The binder covers a helix rich in lysine and aromatic residues, the loop that follows it and the edges of nearby strands on the UPF0102 protein SAMN02745196_00321.

The target sequence: MKCFNKSIGSYGEDLAENYLRNLGYIILDKNFRCNLGEIDLVCKYKDIICFIEVKSRFSNNFGYPCESIGIAKQNQLIRLSKYYITKFNLRNFNCRFDALEVSFDMNYSTPIINFIQDAFRLY

The starting binder, an antibody Fv: VH: EVQLLQSGAELVRPGALVKLSCKASGFSILDYLMHWVKQRPEQGLEWFGWINPDLDDIIYDPKFQGKASITADTSSNTAYLQLSSLTSEDTAVYYCAGVGIIGPVLNYWGQGTSVTVSS VL: DVLMTQTPLSLPVSLGDQASISCRSSQSLVNKAGVNLLEWYLQKPGQSPKLLIYKASNRYSGVPDRFSGSGSGTDFTLKISRVEAEDLGVYYCFQDLHDPYTFGGGTKLEIK

Predicted structure:
């Protein structure tokens, strides 16, 4: 565990990246930022461009169920995806907006990943 | 019905200014890149630029960035091309095209607007 | 600017023939996702251009399967397996990876 060289969020994103690669996702970008905000991960899976929100949590610290992506963040991701697709000439793909939660538990040696494909829809 | 309807033909003198319109119906230009393309008589196609009306983001071919001004009015669902300091080299048909940004391939063209610059 | 070179400039055919049109770009058209950003358009006399092929090889909605696109990187080909009268006109390749976007010079498909 690389716990003390990086923030929990940064480590969670590294784990998410490796998990997605193992599933056959191609990582196009991570931590993309512009005037409209930021995207945690952008991936390609077959003919789909996936915009992925990554959340890291301590299960024992919070006791919360996994939360959906809020409406404000959904609207931001939609605008960011249009900007990203245009900037890198990725039009003519199907798009998907996903959520990936990395849960850290003091009682387990490995984090738990909950990958929610198609966590919200454009319409 | 989905369509892009362009403004009517223009006959103008050298040095004039003209503003061409491209009105979308059946879809919102907020979800599209709106392109402009020039075609001189019996010649090929030449790209001018596009506007992303949602982000108010515009890209020009540098060769036309002083000649051409691309704008959009989202409330009227209309894209515009303004051409200034017209010369005989500007005599052409001007097309607008809407290209969908996200999702399936959507590619719509207007009928073209003929501009004739005569002395 | 990316130069898009089409050959031949004029392609006379008989109905039912196979036709093949070449497009070569001065730079690679492969984007960061590994996709070739090359399109083919047909412009019939008095009409606006119509998209036939996108991403080098995918047929646009409503385009007959006698049209096929191939190639990668800098060399691309459009094939028509059996030419019909409605296929006549000028064919353009188009790249939209490199600013400014550029068209090829066109290939006129016409009856012998």
């Amino acid at each position: 565990m690389k716990c003390f060289n990086k923030s929990i969020g940064s480590y969670g994103e590294d784990l998410a990246e490796n998990y997605l690669r193992n599933l056959g996702y191609i990582i196009l970008d991570k931590n993309f930022r512009c005037n409209l905000g930021e995207i945690d991960l952008v991936c390609k899976y077959k003919d789909i461009i996936c915009f992925i929100e990554v959340k890291s949590r301590f299960s024992n610290n919070f006791g919360y169920p996994c939360e959906s992506i809020g409406i404000a963040k959904q609207n931001q991701l939609i605008r960011l995806s249009k900007y990203y697709i245009t900037k890198f000439n990725l039009r003519n793909f199907n798009c998907r907006f996903d959520a990936l939660e990395v849960s850290f538990d003091m009682n387990y040696s490995t984090p738990i990943i909950n990958f929610i494909q198609d966590a919200f829809r454009l319409y | 019905e989905v369509q892009l309807l362009q403004s009517g033909a223009e006959l103008v003198r050298p040095g004039a200014l003209v503003k061409l319109s491209c009105k979308a119906s059946g879809f919102s230009i907020l979800d599209y890149l709106m392109h402009w393309v020039k075609q001189r008589p019996e010649q090929g196609l030449e790209w001018f630029g596009w506007i992303n009306p949602d982000l108010d983001d515009i890209i020009y071919d540098p060769k036309f960035q002083g000649k051409a001004s691309i704008t959009a009015d989202t409330s009227s669902n209309t894209a515009y091309l303004q051409l200034s300091s017209l010369t005989s080299e500007d005599t052409a048909v001007y097309y607008c095209a809407g290209v969908g940004i996200i999702g399936p391939v959507l590619n719509y063209w207007g009928q073209g607007t003929s501009v004739t610059v005569s002395s | 600017d990316v130069l898009m070179t089409q050959t031949p400039l004029s392609l006379p055919v008989s109905l039912g023939d196979q036709a093949s049109i070449s497009c070569r770009s001065s730079q690679s058209l492969v984007n960061k996702a590994g996709v070739n950003l090359l399109e083919w358009y047909l412009q019939k006399p008095g009409q606006s251009p119509k998209l036939l092929i996108y991403k080098a090889s995918n047929r646009y909605s409503g385009v007959p399967d006698r049209f096929s696109g191939s190639g990668s990187g800098t060399d691309f080909t459009l094939k028509i397996s059996r030419v019909e009268a409605e296929d006549l006109g000028v064919y353009y390749c188009f790249q939209d990876l490199h600013d400014p976007y550029t068209f090829g010079g066109g290939t006129k498909l016409e009856i012998k």

Numbering is sequential along each chain and follows no antibody scheme. Binder residues carry the label VH or VL, and unlabelled residues belong to the target. At the start, VH lies along the helix around Lys82 and Thr86, VL reaches Tyr84, Phe88 and Asp29, and the two chains share the loop from Asn89 to Phe93.

Every structure here is computed, and every outcome reflects how a prediction model scores the interface, with nothing measured in the lab. Each variant makes one swap in the incumbent, the best design so far.

## Variant 1: VH position 100

Q: What does VH Gly100Asn do in CDR-H3?

A: It scores above the starting design and becomes the incumbent. The glycine only grazes Arg91, whereas the asparagine hydrogen-bonds to Asn92 through both its side chain and its backbone. Next door, VH Ile101 gains a backbone-to-backbone hydrogen bond with Asn92, although it and VH Ile102 lose their packing against Lys82. An amide can both donate and accept hydrogen bonds, and closer pairing with the target loop probably explains the gain.

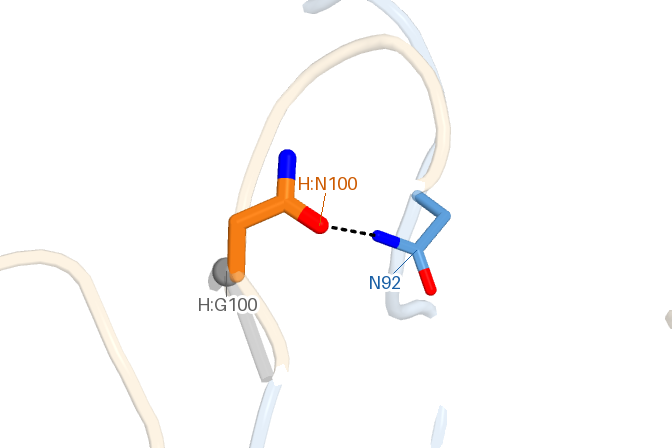
VH Gly100Asn beside Asn92, with the old side chain in gray, the new one in orange and the target in blue. Dashes in these pictures mark polar contacts in a single prediction; the description keeps to bonds found in a majority of the models.

## Variant 2: VH position 52

Q: How does VH Asn52Leu fare in CDR-H2?

A: This swap scores above the incumbent and is carried forward. Both side chains merely brush Thr86, so direct contact does not explain the result. Around them, VH Leu55 and VH Ile101 gain packing against Lys82, and VH Ile101 trades Ile85 for Thr86. VH Leu33 leaves Thr86, and VL Lys32 loses a hydrogen bond to the backbone of Leu28. A nonpolar residue here may help its neighbors settle on the helix.

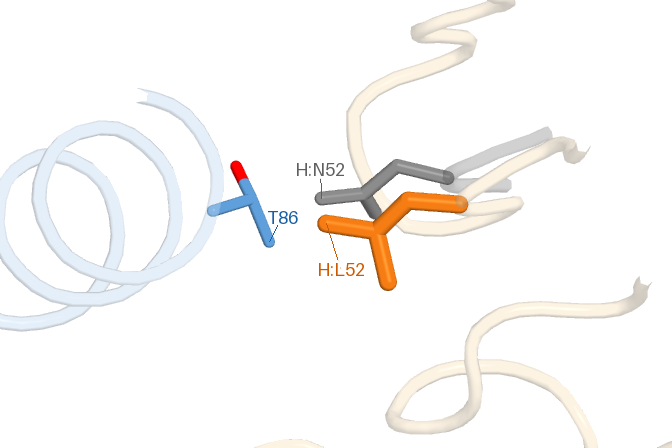
VH Asn52Leu, shown with the target's Thr86.

## Variant 3: VH position 105

Q: What follows from trimming a CDR-H3 side chain with VH Val105Ala?

A: The variant scores about level with the incumbent, so valine stays. Alanine still rests against Asn92. Elsewhere, Arg91 gains packing from VH Val99 and a salt bridge from VL Glu39, while the losses include the backbone hydrogen bond from VH Asn100 to Asn92. Valine's extra methyl groups appear dispensable.

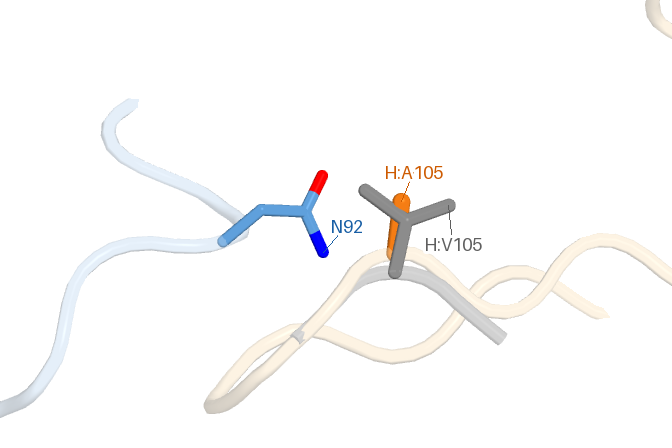
VH Val105Ala next to the target's Asn92.

## Variant 4: VH position 31

Q: What happens when VH Asp31Thr removes a charge from CDR-H1?

A: It scores below the incumbent and is dropped. The aspartate forms a salt bridge with Lys82 and a hydrogen bond with Tyr123. Threonine makes neither and hardly reaches Lys82. The likely cause is that a neutral hydroxyl is a poor substitute for a carboxylate beside a positive lysine.

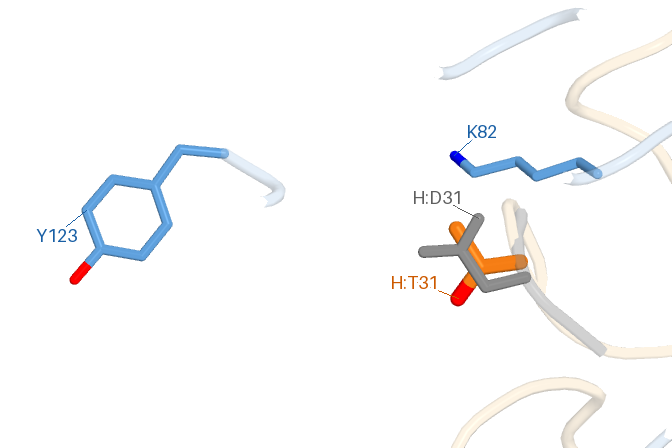
VH Asp31Thr with the target's Lys82 and Tyr123.

## Variant 5: VH position 55

Q: How does the helix receive an aromatic ring from VH Leu55Phe?

A: The result falls below the incumbent, and leucine is retained. This CDR-H2 leucine lies against Arg79, Lys82 and Tyr83. Phenylalanine keeps Arg79 and Tyr83 and reaches Leu36, but gives up Lys82. VH Leu52 picks up Thr86, while VH Ile101 exchanges Thr86 and Arg91 for Ile85. The flat ring may fit these helix side chains less well than a branched aliphatic group does.

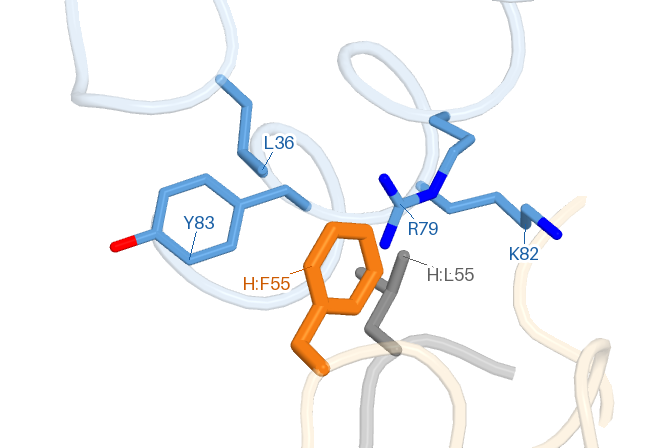
VH Leu55Phe among the target's Leu36, Arg79, Lys82 and Tyr83.

## Variant 6: VH position 50

Q: What is the effect of VH Trp50Ser in CDR-H2?

A: The score is essentially unchanged, and the incumbent stands. Tryptophan leans on Thr86, while serine has no lasting contact with the target. VH Ile101 also leaves Thr86, and VH Gly103 loses a backbone hydrogen bond to Phe93. New packing may make up the difference: VH Leu33 meets Thr86, VH Leu52 meets Lys82 and VH Asp57 meets Tyr83.

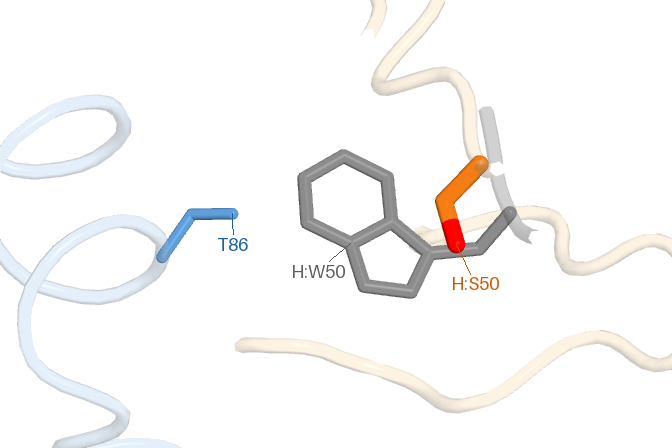
VH Trp50Ser, drawn with the target's Thr86.

## Variant 7: VH position 33

Q: Does moving a branch point with VH Leu33Ile matter?

A: It does: the variant scores below the incumbent and is set aside. Leucine in CDR-H1 sits against Arg91, and isoleucine touches both Arg91 and Thr86. However, VH Ile101 loses Lys82 and Arg91 as it gains Ile85, and VL Lys32 loses Leu90. Branching nearer the backbone may disturb how CDR-H3 sits on the target.

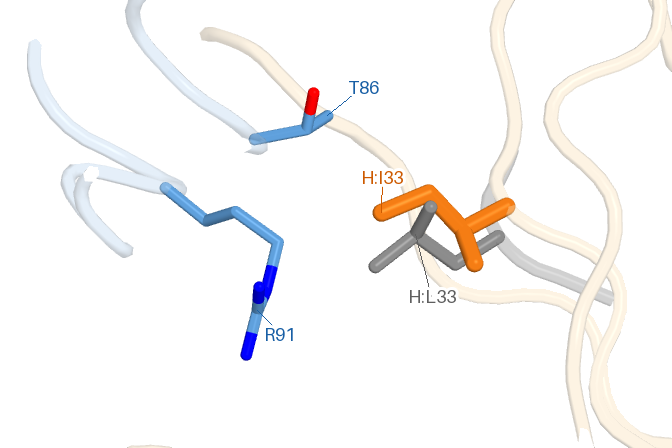
VH Leu33Ile beside the target's Thr86 and Arg91.

## Variant 8: VL position 97

Q: What does VL Leu97Trp change in CDR-L3?

A: It scores on a par with the incumbent and is not kept. Leucine packs against Asn89 and hydrogen-bonds to it through the backbone, whereas tryptophan lies against Phe88. VL Asn31 and VL Asp96 gain hydrogen bonds to the Phe88 backbone and Asn89, respectively. Meanwhile VH Ile102 trades Ile85 and Cys95 for Lys82, and VH Gly103 loses its bond to Phe93. The gains and losses seem to cancel.

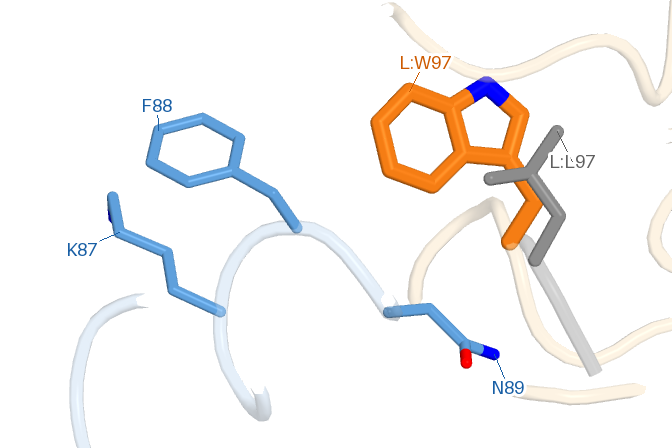
VL Leu97Trp with the target's Lys87, Phe88 and Asn89.

## Variant 9: VH position 57

Q: How does a longer, neutral side chain perform in VH Asp57Gln?

A: The two designs score about the same, so aspartate remains in CDR-H2. It only skims Tyr83 and Thr86, while glutamine packs against the first and hydrogen-bonds to the second. The added contacts bring no clear benefit, perhaps because holding a flexible polar side chain in place has its own cost.

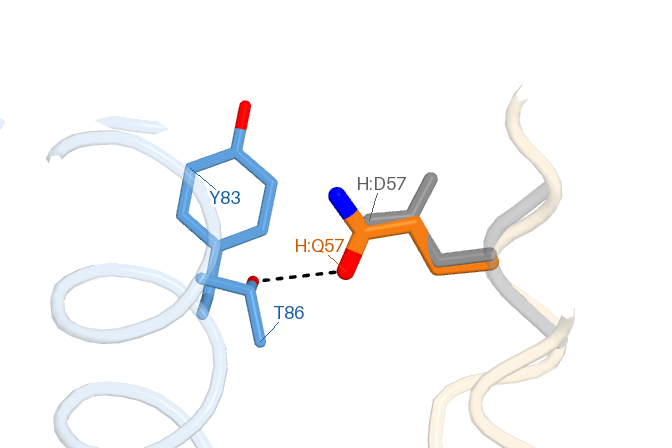
VH Asp57Gln near the target's Tyr83 and Thr86.

## Variant 10: VH position 33

Q: What about a ring in CDR-H1, with VH Leu33Phe?

A: Phenylalanine scores below the incumbent's leucine, which stays. Like isoleucine, it adds Thr86 to the existing Arg91 contact. Here VH Leu55 loses Arg79, and VH Ile101 loses Thr86 and Arg91. Both swaps at this position separate VH Ile101 from Arg91, which suggests that leucine's shape better accommodates CDR-H3.

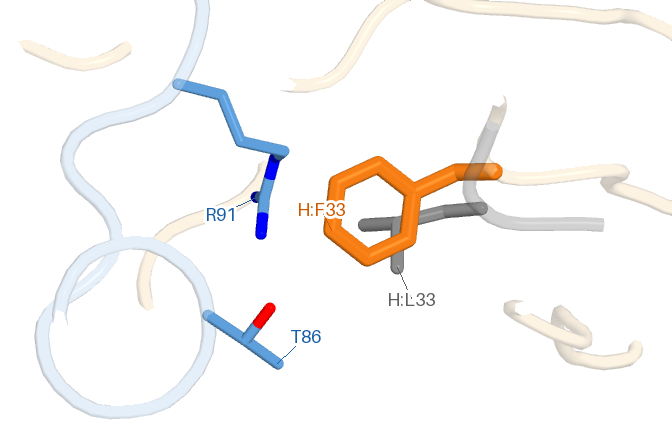
VH Leu33Phe beside the target's Thr86 and Arg91.

## Variant 11: VL position 37

Q: What comes of making a CDR-L1 residue polar with VL Leu37Asn?

A: The score holds roughly steady, and the incumbent is unchanged. Leucine rests against Asn89, while asparagine makes only glancing contact with Asn89 and Arg91. The amide finds no hydrogen bond to the target, and leucine's packing appears to contribute little.

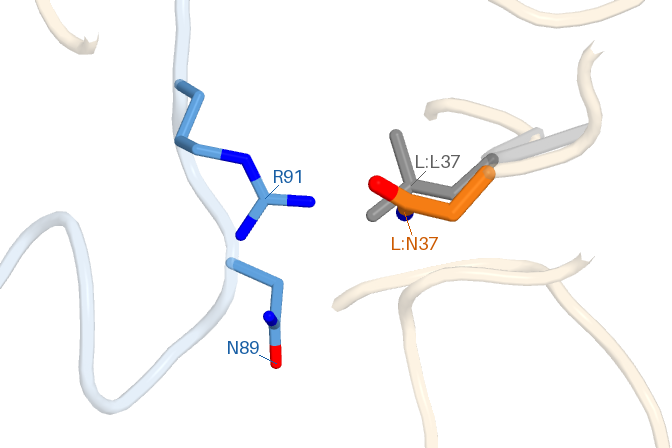
VL Leu37Asn with the target's Asn89 and Arg91.

## Variant 12: VL position 37

Q: How does a shorter nonpolar residue, VL Leu37Val, compare?

A: It scores above the incumbent and takes its place. Valine keeps the packing against Asn89. Nearby, VL Glu39 forms a salt bridge with Arg91, the VH Pro104 backbone hydrogen-bonds to Asn92, and VH Leu33 meets Thr86. VH Asn100 loses its backbone bond to Asn92, VH Ile101 leaves Thr86 and VH Ile102 leaves Cys95.

Valine may make room for Arg91 while preserving the Asn89 packing that asparagine gives up. The same salt bridge appears with VH Val105Ala without a gain, so it is unlikely to be the whole explanation.

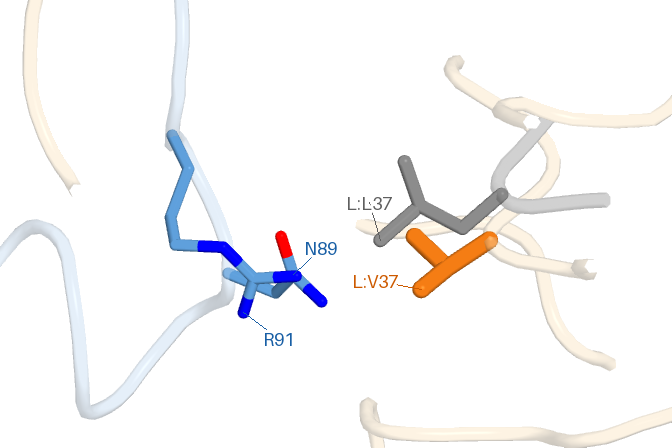
VL Leu37Val with the target's Asn89 and Arg91.

## Variant 13: VL position 32

Q: What happens when VL Lys32Ile replaces a charge with a hydrocarbon?

A: The variant roughly ties with the incumbent, so lysine stays in CDR-L1. Lysine forms a salt bridge with Asp29, hydrogen-bonds to Tyr84 and packs against Tyr84 and Phe88. Isoleucine loses the polar bonds, keeps both aromatic contacts and adds Leu90. VL Ala33 switches from packing against Lys44 to a backbone hydrogen bond with it. This patch seems to accept either chemistry.

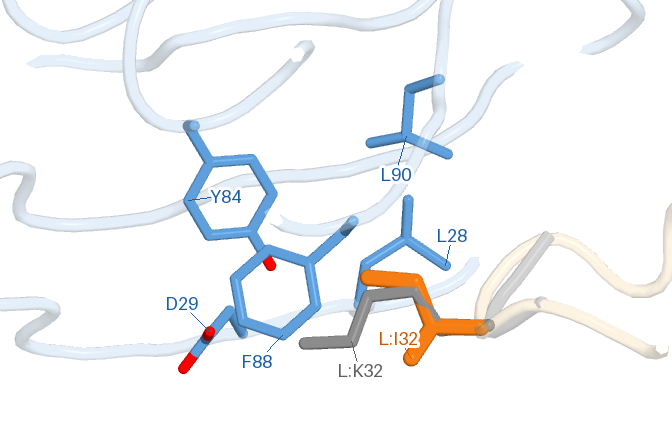
VL Lys32Ile among the target's Leu28, Asp29, Tyr84, Phe88 and Leu90.

## Variant 14: VH position 103

Q: What does adding a side chain with VH Gly103Leu do to CDR-H3?

A: This variant scores below the incumbent, and glycine is kept. The glycine backbone hydrogen-bonds to Asn92, whereas leucine finds no stable partner on the target. VH Asn100 and VH Ile101 also lose their hydrogen bonds to Asn92, and VH Ile101 leaves Arg91. New contacts with Lys82 and Ile85 do not compensate. Glycine probably permits a loop shape that leucine cannot easily adopt.

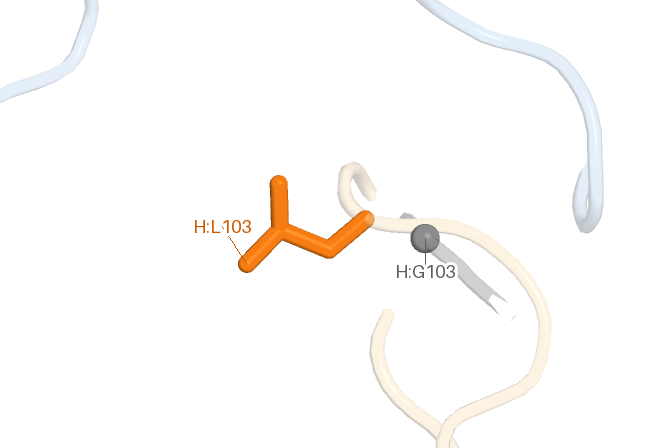
A close-up of VH Gly103Leu, with no target residue near enough to be drawn.

## The resulting design

The best design is VH Gly100Asn + VH Asn52Leu + VL Leu37Val. It scores far above the start, and its interface is predicted with confidence.

Its sequence: VH: EVQLLQSGAELVRPGALVKLSCKASGFSILDYLMHWVKQRPEQGLEWFGWILPDLDDIIYDPKFQGKASITADTSSNTAYLQLSSLTSEDTAVYYCAGVNIIGPVLNYWGQGTSVTVSS VL: DVLMTQTPLSLPVSLGDQASISCRSSQSLVNKAGVNVLEWYLQKPGQSPKLLIYKASNRYSGVPDRFSGSGSGTDFTLKISRVEAEDLGVYYCFQDLHDPYTFGGGTKLEIK

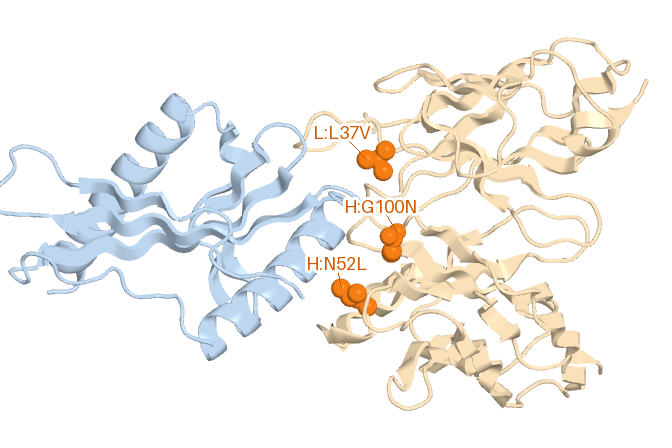
The whole final complex, with the target in pale blue, the binder in pale orange and the side chains that differ from the start as orange spheres.

## What this target wants

On the target loop, the predictions favor polar pairing. Asn92 takes hydrogen bonds from an asparagine at VH 100 and from the CDR-H3 backbone, with glycine at VH 103. Arg91 pairs with the acidic VL Glu39 and VL Asp96, and a compact valine at VL 37 sits against Asn89.

On the helix, they favor a negative charge at VH 31 facing Lys82, which also pairs with VH Asp54, and leucines at VH 33, 52 and 55. VH 50, 57 and 105 and VL 32 and 97 tolerate the swaps tried.

The predictions argue against neutralizing VH Asp31, putting phenylalanine at VH 33 or 55, moving the branch at VH 33, or adding bulk at VH 103. A new contact is best judged alongside what its neighbors lose, especially where CDR-H3 meets Arg91 and Asn92.